Changing an antibody Fv against a bacterial cupin domain, step by step

The starting design is an antibody Fv that rests loops from both chains on an (S)-ureidoglycine aminohydrolase cupin domain-containing protein from Pseudomonadota. Every structure and binding outcome described here is computed, not measured.

Target sequence: MTQIIVDHNPSEEKLKQLGVSSWSIWDCAPSKFPLNFDSATESAYVLEGEIHVTPQGGETVVIKAGDFVVFPKGLKSNWEVTKQLKKHYKHS

Starting design: VH: QVQLVQSGAEVKKPGASVKVSCKASGYTFTQYDMHWVRQAPGQGLEWIGKIEPGDGETHFNQKFEDRATLTVDRSTSTVYMELSSLRSEDTAVYYCAKGSPSPGGYWGQGTTVTVSS VL: DIQMTQSPSSLSASVGDRVTITCRTSGNVYPFLAWYQQKPGKAPKLLIYNAKRLADAVPSRFSGSGSGTDYTLTISSLQPEDFATYYCQHSYDNLITFGGGTKVEIK

Computed backbone of the complex, before any changes:
């Protein structure tokens, strides 16, 4: 089973150790869409906005500005961007 | 303003390698992916791969995985694309492109690479 | 891999015509769909991103629509400067693929 992992209050040390400030940025306007992570795991740190991510067969996870999140490879999900999103991301 | 400036045209023989540079300015270089795309004469656009300039991590179109290398010099805000074992079908215009607001939000002027015997 | 089929491969139209270009995908890519314009001898230029968003400084006669597997670029009133080749592109799941292109000729 693939599980979304959310850290709602990541420490500055964790973010520095991961090098999040050097990760690429992605923006997304409010919208709804399915998103599957078939090729890679995505780690993300949300700079602005809010997303509601519902895994197939699972409960909706709310991810907001300041949250760190991992979307594991194999995850099948539905996304709702509720507020203009800006995030750092890295695929592995 | 975002600007991507590429190195000049190259003429190569089959079996050689070519290294094309792309110097970026006008944005935070390490925070956006840099993509490479080529276009053979009279043909469409073909994605080669991308580099994440912050940590140097790369992802490739499977077609190029064995022959393409992407590197970065952060001190000069420059990305390099090297293609080895050149063939005549590698004759194309090679573009670098910044990864936001879409993969290809801003493009370099292109570098013509000609492979002929 | 998600395949892209762009149609038509070419078309001719008059100034003032409404032009539509279609991009179909073998799987859902929404919203990771973009449209590019390329004039002869020049680099591509982004027109539409995230399926429907107009890029900066792009005239409002250009619009993108669609979701799921069917996407359309519309030019509401074709102008002489719109002579170009147009490409769709998806970036779904960290993979980038371009459509085959549509050449628009103006008489």
């Amino acid at each position: 089973m693939t599980q979304i992992i959310v850290d709602h209050n990541p420490s500055e040390e964790k973010l520095k150790q991961l090098g999040v400030s050097s990760w690429s940025i992605w923006d997304c306007a409010p919208s709804k869409f399915p998103l599957n992570f078939d090729s890679a795991t995505e780690s993300a740190y949300v700079l602005e906005g809010e997303i509601h991510v519902t895994p197939q067969g699972g409960e909706t996870v709310v991810i907001k500005a300041g949250d760190f999140v991992v979307f594991p490879k194999g995850l099948k999900s539905n996304w709702e961007v509720t507020k203009q999103l800006k995030k750092h991301y890295k695929h592995s | 303003q975002v600007q991507l400036v590429q190195s000049g045209a190259e003429v190569k023989k089959p079996g050689a390698s070519v290294k094309v540079s792309c110097k970026a300015s006008g944005y935070t270089f390490t925070q956006y992916d840099m993509h490479w795309v080529r276009q053979a004469p009279g043909q469409g656009l073909e994605w080669i791969g991308k580099i994440e300039p912050g940590d140097g991590e790369t992802h490739f179109n499977q077609k190029f995985e064995d022959r393409a290398t992407l590197t970065v010099d952060r001190s000069t805000s420059t990305v390099y694309m090297e293609l080895s074992s050149l063939r005549s079908e590698d004759t194309a215009v090679y573009y670098c492109a910044k990864g936001s607001p879409s993969p290809g939000g801003y493009w370099g002027q292109g570098t013509t690479v000609t492979v002929s015997s | 891999d998600i395949q892209m089929t762009q149609s038509p491969s070419s078309l001719s139209a008059s100034v003032g015509d409404r032009v539509t270009i279609t991009c179909r995908t073998s799987g859902n890519v929404y919203p990771f769909l973009a449209w590019y314009q390329q004039k002869p001898g020049k680099a591509p230029k982004l027109l539409i991103y995230n399926a429907k968003r107009l890029a900066d400084a792009v005239p409002s006669r250009f619009s993108g629509s669609g979701s799921g597997t069917d996407y359309t670029l519309t030019i509401s009133s074709l102008q002489p400067e719109d002579f170009a080749t147009y490409y769709c592109q998806h970036s779904y799941d960290n993979l980038i693929t371009f459509g085959g292109g549509t050449k628009v000729e103006i008489k």

Heavy- and light-chain residues carry the prefixes H: and L:, while target residues have none. Numbering runs sequentially along each chain. Each step modifies the parent, meaning the best design so far.

At the outset, H:Gln31 pairs its backbone with that of target Ile25, and H:Asp33 hydrogen-bonds to Ser24 and Tyr89. H:Glu52, H:Asp55 and H:Glu57 form salt bridges with Lys90. CDR-L1 lies against a hydrophobic patch of Trp26, Phe33, Pro34 and Leu35, while CDR-L3 hydrogen-bonds to Asn36, Asp38, Ser39 and His91.

The first variant, L:p.Leu95Glu, is predicted to bind on par with the parent. The leucine only grazes target Ser39, and the glutamate finds no lasting partner, so there seems to be little to lose or gain here. Leucine stays.

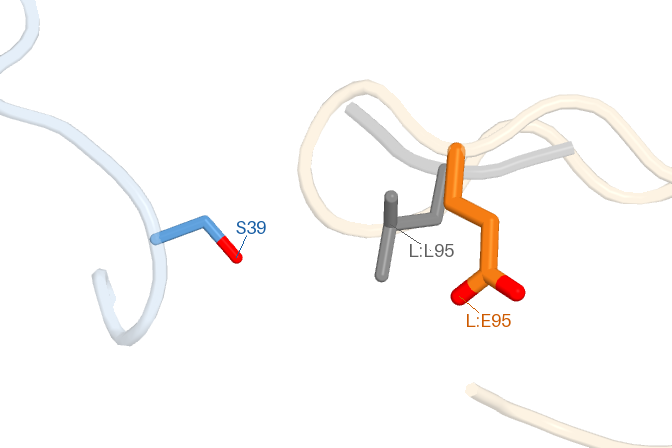
L:p.Leu95Glu beside target Ser39, with the old side chain in gray, the new one in orange and the target in blue. The close-ups each come from a single predicted structure, whose polar contacts are dashed; the text follows the consensus of the predictions, so the two can differ.

Compared with the parent, L:p.Asp93Ser is expected to bind more weakly. The aspartate hydrogen-bonds to the backbone of target Asp38 and Ser39 and to the Ser39 side chain, despite the like charge on Asp38. With serine the complex cannot be placed reliably, so loss of those bonds is only a possible cause. The change is dropped.

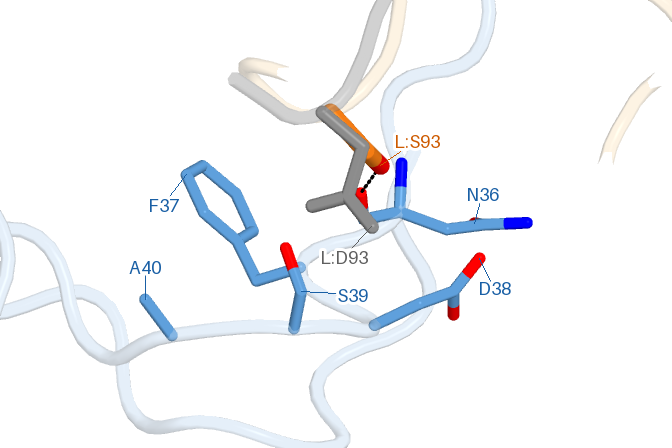
L:p.Asp93Ser with the target stretch from Asn36 to Ala40.

Swapped into the parent, L:p.Tyr92Phe is predicted to impair binding. The tyrosine leans on target Leu35 and hydrogen-bonds to the Asn36 backbone. Phenylalanine keeps the ring but lacks the hydroxyl, which may matter in this parent, although the variant's pose is too uncertain to confirm it. Tyrosine is retained.

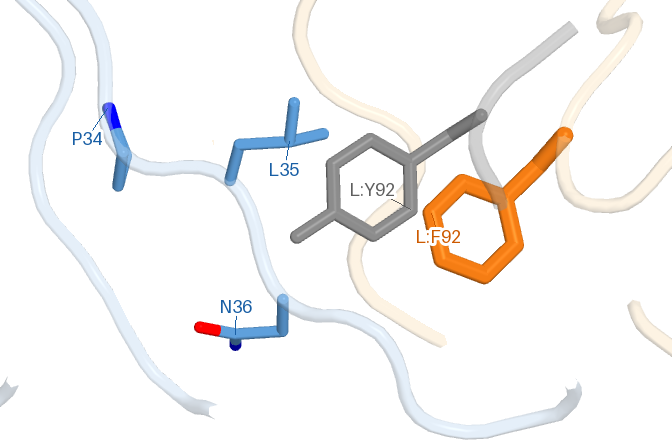
L:p.Tyr92Phe near target Pro34, Leu35 and Asn36.

The H:p.His59Leu variant is predicted to bind about as well as the parent. The histidine brushes target His91, and leucine makes no steady contact. Elsewhere, H:Glu52 trades its Lys90 salt bridge for a hydrogen bond to His91, and H:Thr30 meets Ser22. This rearrangement brings no clear benefit, and the parent stands.

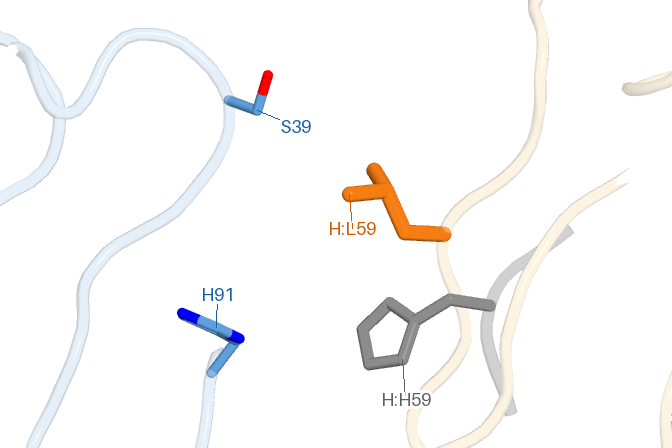
H:p.His59Leu near target Ser39 and His91.

One would expect L:p.Asp93His to hold the target more weakly than the parent does. Histidine bonds to the Asn36 backbone and lies against Phe37, but gives up the aspartate's bonds to Asp38 and Ser39. Those bonds apparently outweigh the cost of placing two acids close together, which also fits the serine result. Aspartate remains.

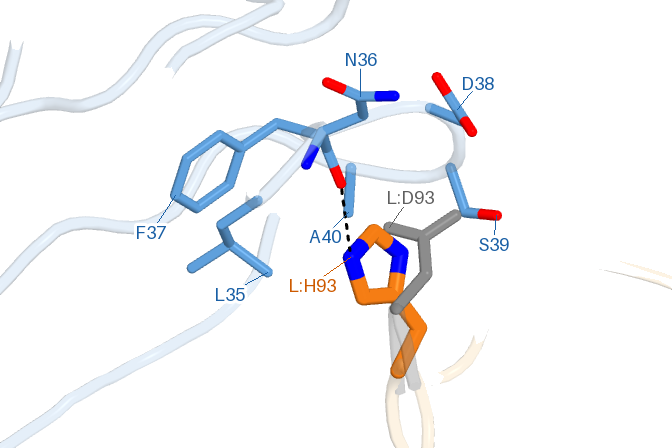
L:p.Asp93His with the target stretch from Leu35 to Ala40.

Introduced together, H:p.Glu52Tyr and L:p.Tyr92Trp are predicted to impair binding severely. The first removes the charge that pairs with target Lys90, and the second puts a bulkier ring where tyrosine meets Leu35 and Asn36. No trustworthy pose emerges, and the damage cannot be assigned to either change alone. Both are discarded.

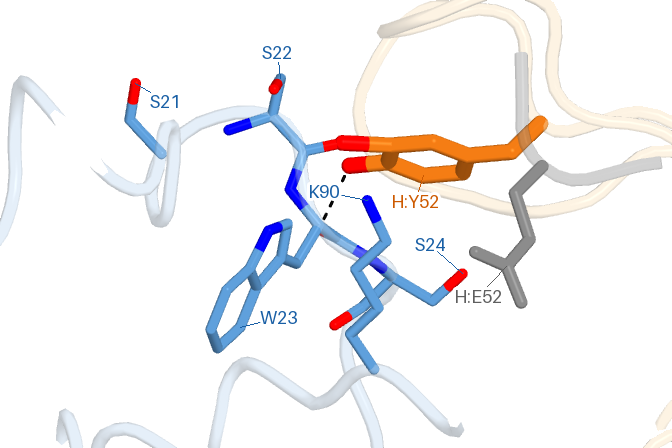
H:p.Glu52Tyr with target Ser21 to Ser24 and Lys90.

The H:p.Pro103Arg variant is predicted to show stronger binding than the parent. Neither residue at this CDR-H3 position touches the target consistently, so direct contacts do not explain the gain. Replacing a rigid proline may let the Fv settle differently: H:Thr30 engages Ser22, H:Glu52 moves from Lys90 to the His91 backbone, and L:Tyr30 leaves Phe33. This variant becomes the parent.

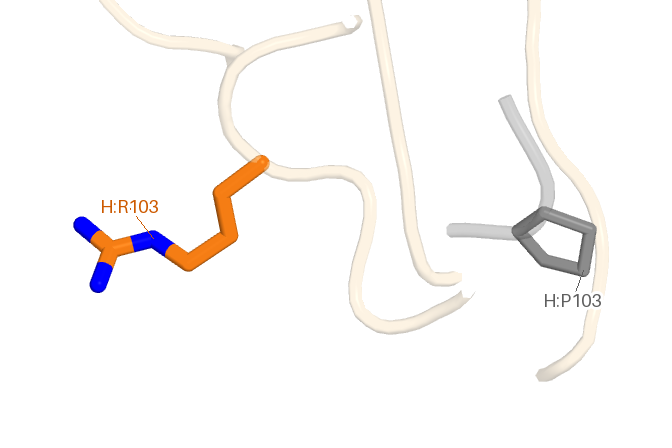
H:p.Pro103Arg, with the old binder laid onto the new pose and no target residue close enough to draw.

One would expect L:p.Asn28Ala to bind about as tightly as the parent. The asparagine rests on target Pro34, which the shorter alanine hardly reaches. That contact may be dispensable, or its loss may be offset as L:Tyr30 gains packing against Ser31 and Phe33. The change is not kept.

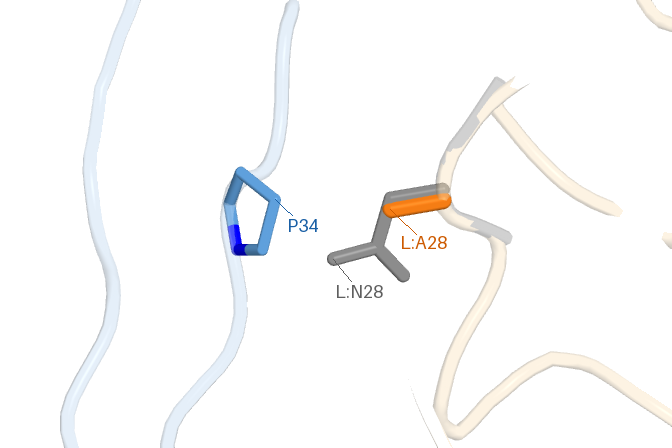
L:p.Asn28Ala beside target Pro34.

Swapped in as a pair, H:p.Gly54His and L:p.Pro31Ile boost predicted binding. The glycine only skims target Ser22, whereas histidine supplies a ring that lies against Trp23. The isoleucine meets Ala29 and Ser31, where proline met Phe33. Meanwhile L:Tyr30 settles onto Phe33 and Pro34, the H:Ser102 backbone bonds to Asp27, and H:Asp55 loses its salt bridge to Lys90. Added packing plausibly explains the gain, though neither change can be credited alone. Both are carried forward.

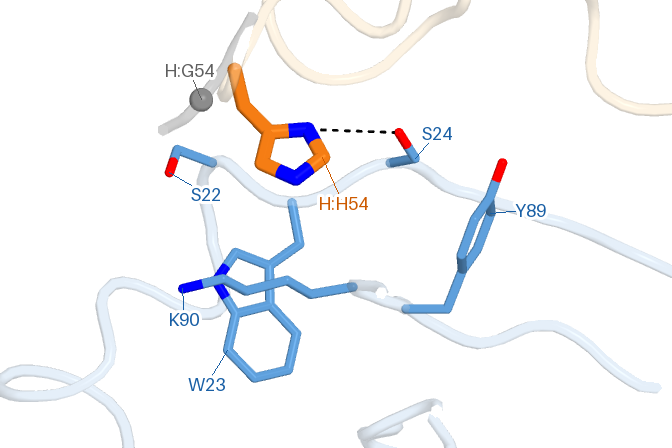
H:p.Gly54His with target Ser22, Trp23, Ser24, Tyr89 and Lys90.

The H:p.Gln31Ser variant is predicted to bind more weakly than this new parent. Here the glutamine hydrogen-bonds to the target Ser21 backbone and touches His88. Serine preserves the Ile25 contacts and bonds to the Trp23 backbone, but reaches neither Ser21 nor His88. It is probably too short for the site and is set aside.

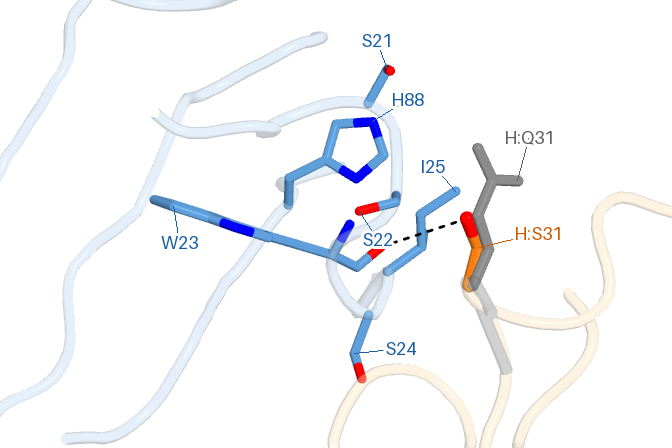
H:p.Gln31Ser with target Ser21 to Ile25 and His88.

One would expect L:p.Tyr92Gln to bind much as the parent does. The tyrosine by now hydrogen-bonds to the backbone of target Pro34, which glutamine scarcely touches. That bond therefore seems dispensable, and the earlier phenylalanine result may reflect the starting pose or a preference for polarity. The parent is unchanged.

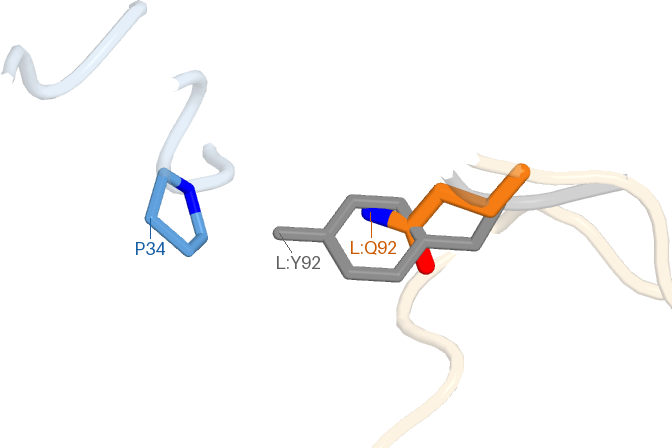
L:p.Tyr92Gln beside target Pro34.

Placed together in the parent, H:p.Tyr32Thr and L:p.Phe32Trp sharply reduce predicted binding. Threonine loses the tyrosine's packing against target Ile25. Tryptophan touches Trp26, Cys28 and Phe33 just as phenylalanine does, while hydrogen bonds to Asp27 and Gln84 disappear elsewhere. The missing heavy-chain ring, the larger light-chain ring or both could be responsible, and neither change is kept.

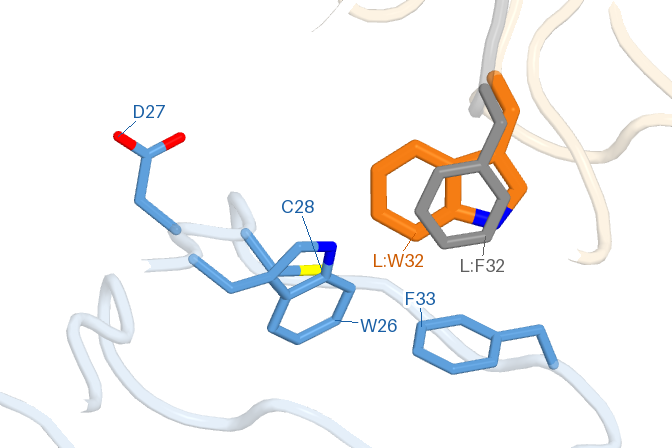
L:p.Phe32Trp with target Trp26, Asp27, Cys28 and Phe33.

The L:p.Arg53Lys variant is expected to match the parent in binding. Lysine keeps the hydrogen bond to target Gln84 and loses the arginine's contact with Ala29. Either long, basic side chain seems adequate, and arginine stays.

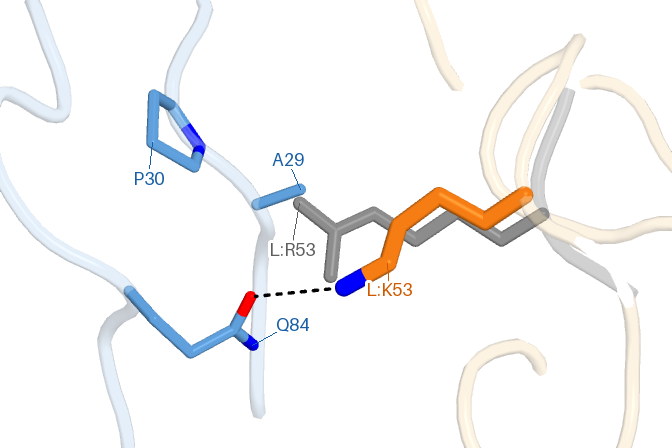
L:p.Arg53Lys near target Ala29, Pro30 and Gln84.

One would expect L:p.Tyr30Val to bind less tightly than the parent. The tyrosine covers target Phe33 and Pro34, whereas valine makes no lasting contact. Aromatic rings pack well against both phenylalanine and proline, and a short, branched side chain probably cannot span the gap. Bonds to Asp27 and Gln84 are lost too, and the change is dropped.

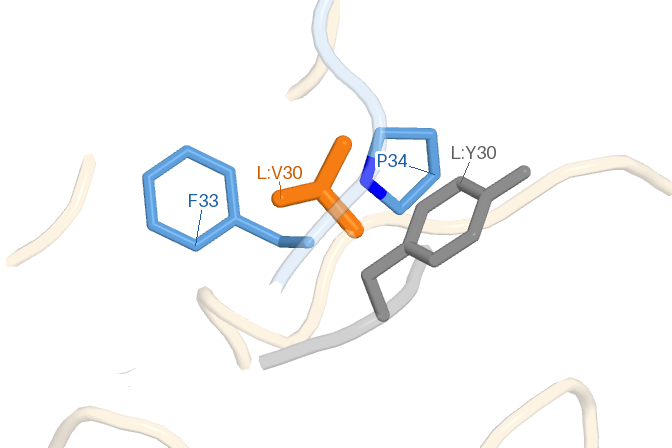
L:p.Tyr30Val near target Phe33 and Pro34, with the old binder laid onto the new pose.

Swapped into the parent, H:p.Gln31Asn is predicted to strengthen binding. Asparagine bonds to the backbones of both target Ser21 and Trp23, where glutamine and serine each reach only one. It keeps the Ile25 contacts and gives up His88, which suggests that serine's shortfall lies mainly at Ser21. An amide one carbon shorter appears to fit this stretch of backbone better, and it joins the parent.

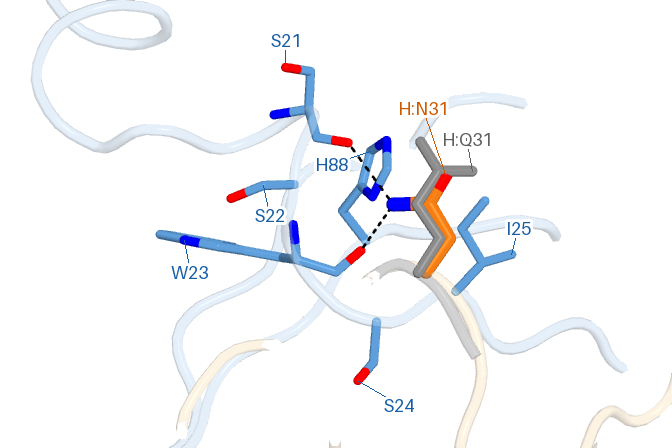
H:p.Gln31Asn with target Ser21 to Ile25 and His88.

The H:p.Glu57Tyr variant is predicted to show far stronger binding than the parent. The glutamate, originally paired with target Lys90, no longer has a steady partner. Tyrosine lies against Ala40, His91 and Ser92, likely replacing an idle charge with useful buried surface. H:Asp33 also regains its bonds to Ser24 and Tyr89, and H:Glu52 its bond to the His91 backbone, although the light chain releases Ala29. The change is adopted.

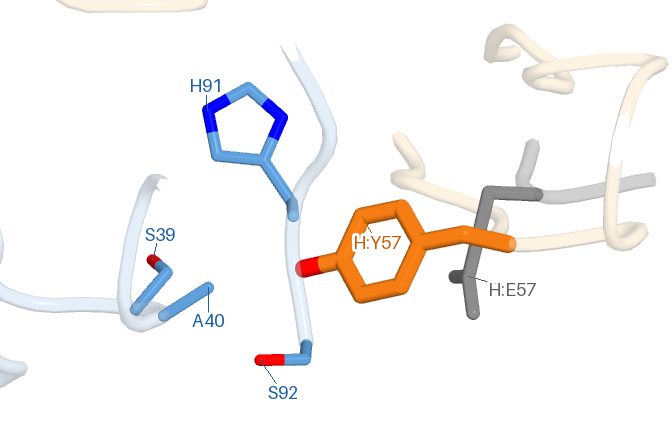
H:p.Glu57Tyr with target Ser39, Ala40, His91 and Ser92.

One would expect H:p.Lys50Arg to bind about as tightly as the parent. Lysine makes only glancing contact with target Tyr89 and His91, and arginine only with His91. The charge is conserved and no firm interaction is added, so lysine remains.

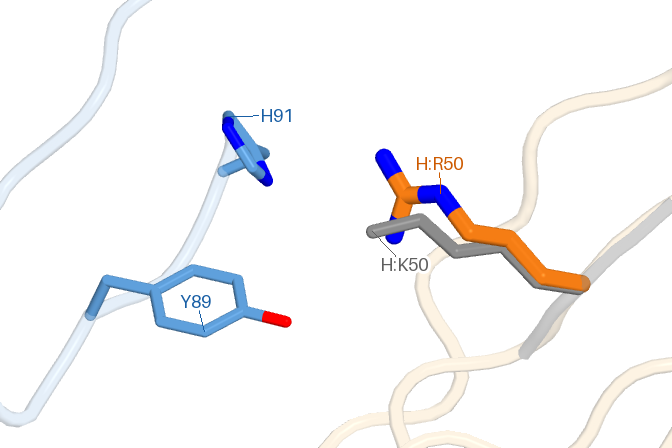
H:p.Lys50Arg near target Tyr89 and His91.

Swapped into the parent, L:p.Ile31Met leaves predicted binding essentially unaltered. Isoleucine rests on target Ser31, while the more flexible methionine holds no steady contact. That packing apparently contributes little in this parent, and the change is not taken up.

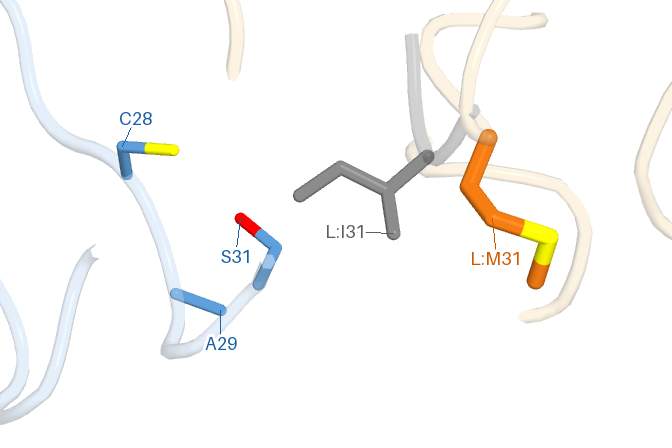
L:p.Ile31Met near target Cys28, Ala29 and Ser31.

The best design overall combines H:p.Gln31Asn, H:p.Gly54His, H:p.Glu57Tyr, H:p.Pro103Arg and L:p.Pro31Ile. It is predicted to bind far better than the starting design, and its interface is modelled with confidence.

Final design: VH: QVQLVQSGAEVKKPGASVKVSCKASGYTFTNYDMHWVRQAPGQGLEWIGKIEPHDGYTHFNQKFEDRATLTVDRSTSTVYMELSSLRSEDTAVYYCAKGSPSRGGYWGQGTTVTVSS VL: DIQMTQSPSSLSASVGDRVTITCRTSGNVYIFLAWYQQKPGKAPKLLIYNAKRLADAVPSRFSGSGSGTDYTLTISSLQPEDFATYYCQHSYDNLITFGGGTKVEIK

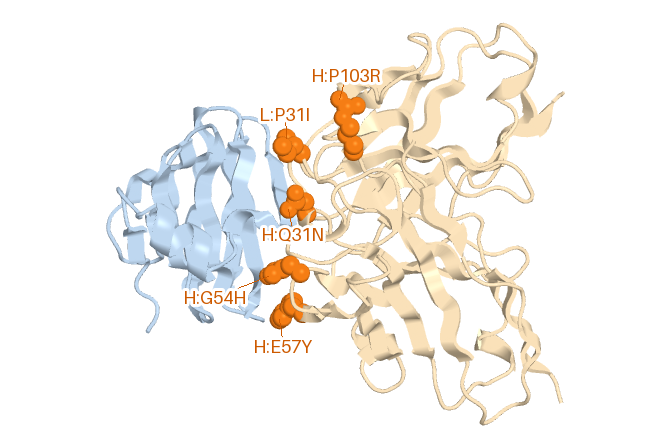
The whole final complex, with the target in pale blue, the binder in pale orange and the side chains that differ from the start as orange spheres.

Against this target, the predictions favor well-fitted hydrogen bonds along Ser21 to Ile25, flanked by ring packing. H:Asn31 supplies an amide of suitable length for the target backbone, supported by H:Thr30 at Ser22 and H:Asp33 at Ser24 and Tyr89. Near the target's C-terminus, packing replaces the original salt bridges: H:His54 covers Ser22, Trp23 and Lys90, and H:Tyr57 covers Ala40, His91 and Ser92, while H:Glu52 hydrogen-bonds to His91. On the light chain, the aromatic L:Tyr30 and L:Phe32 cover Trp26, Cys28, Phe33 and Pro34 between them. H:Arg103 is also favored, apparently for indirect reasons.

The predictions argue against shortening H:31 to serine or L:30 to valine and, at least in the starting pose, against serine or histidine at L:93 and phenylalanine at L:92. They strongly disfavor H:p.Glu52Tyr with L:p.Tyr92Trp, and H:p.Tyr32Thr with L:p.Phe32Trp, each tested only as a pair. Swaps that add no firm contact, as at H:50, H:59 and L:95, mostly offer little.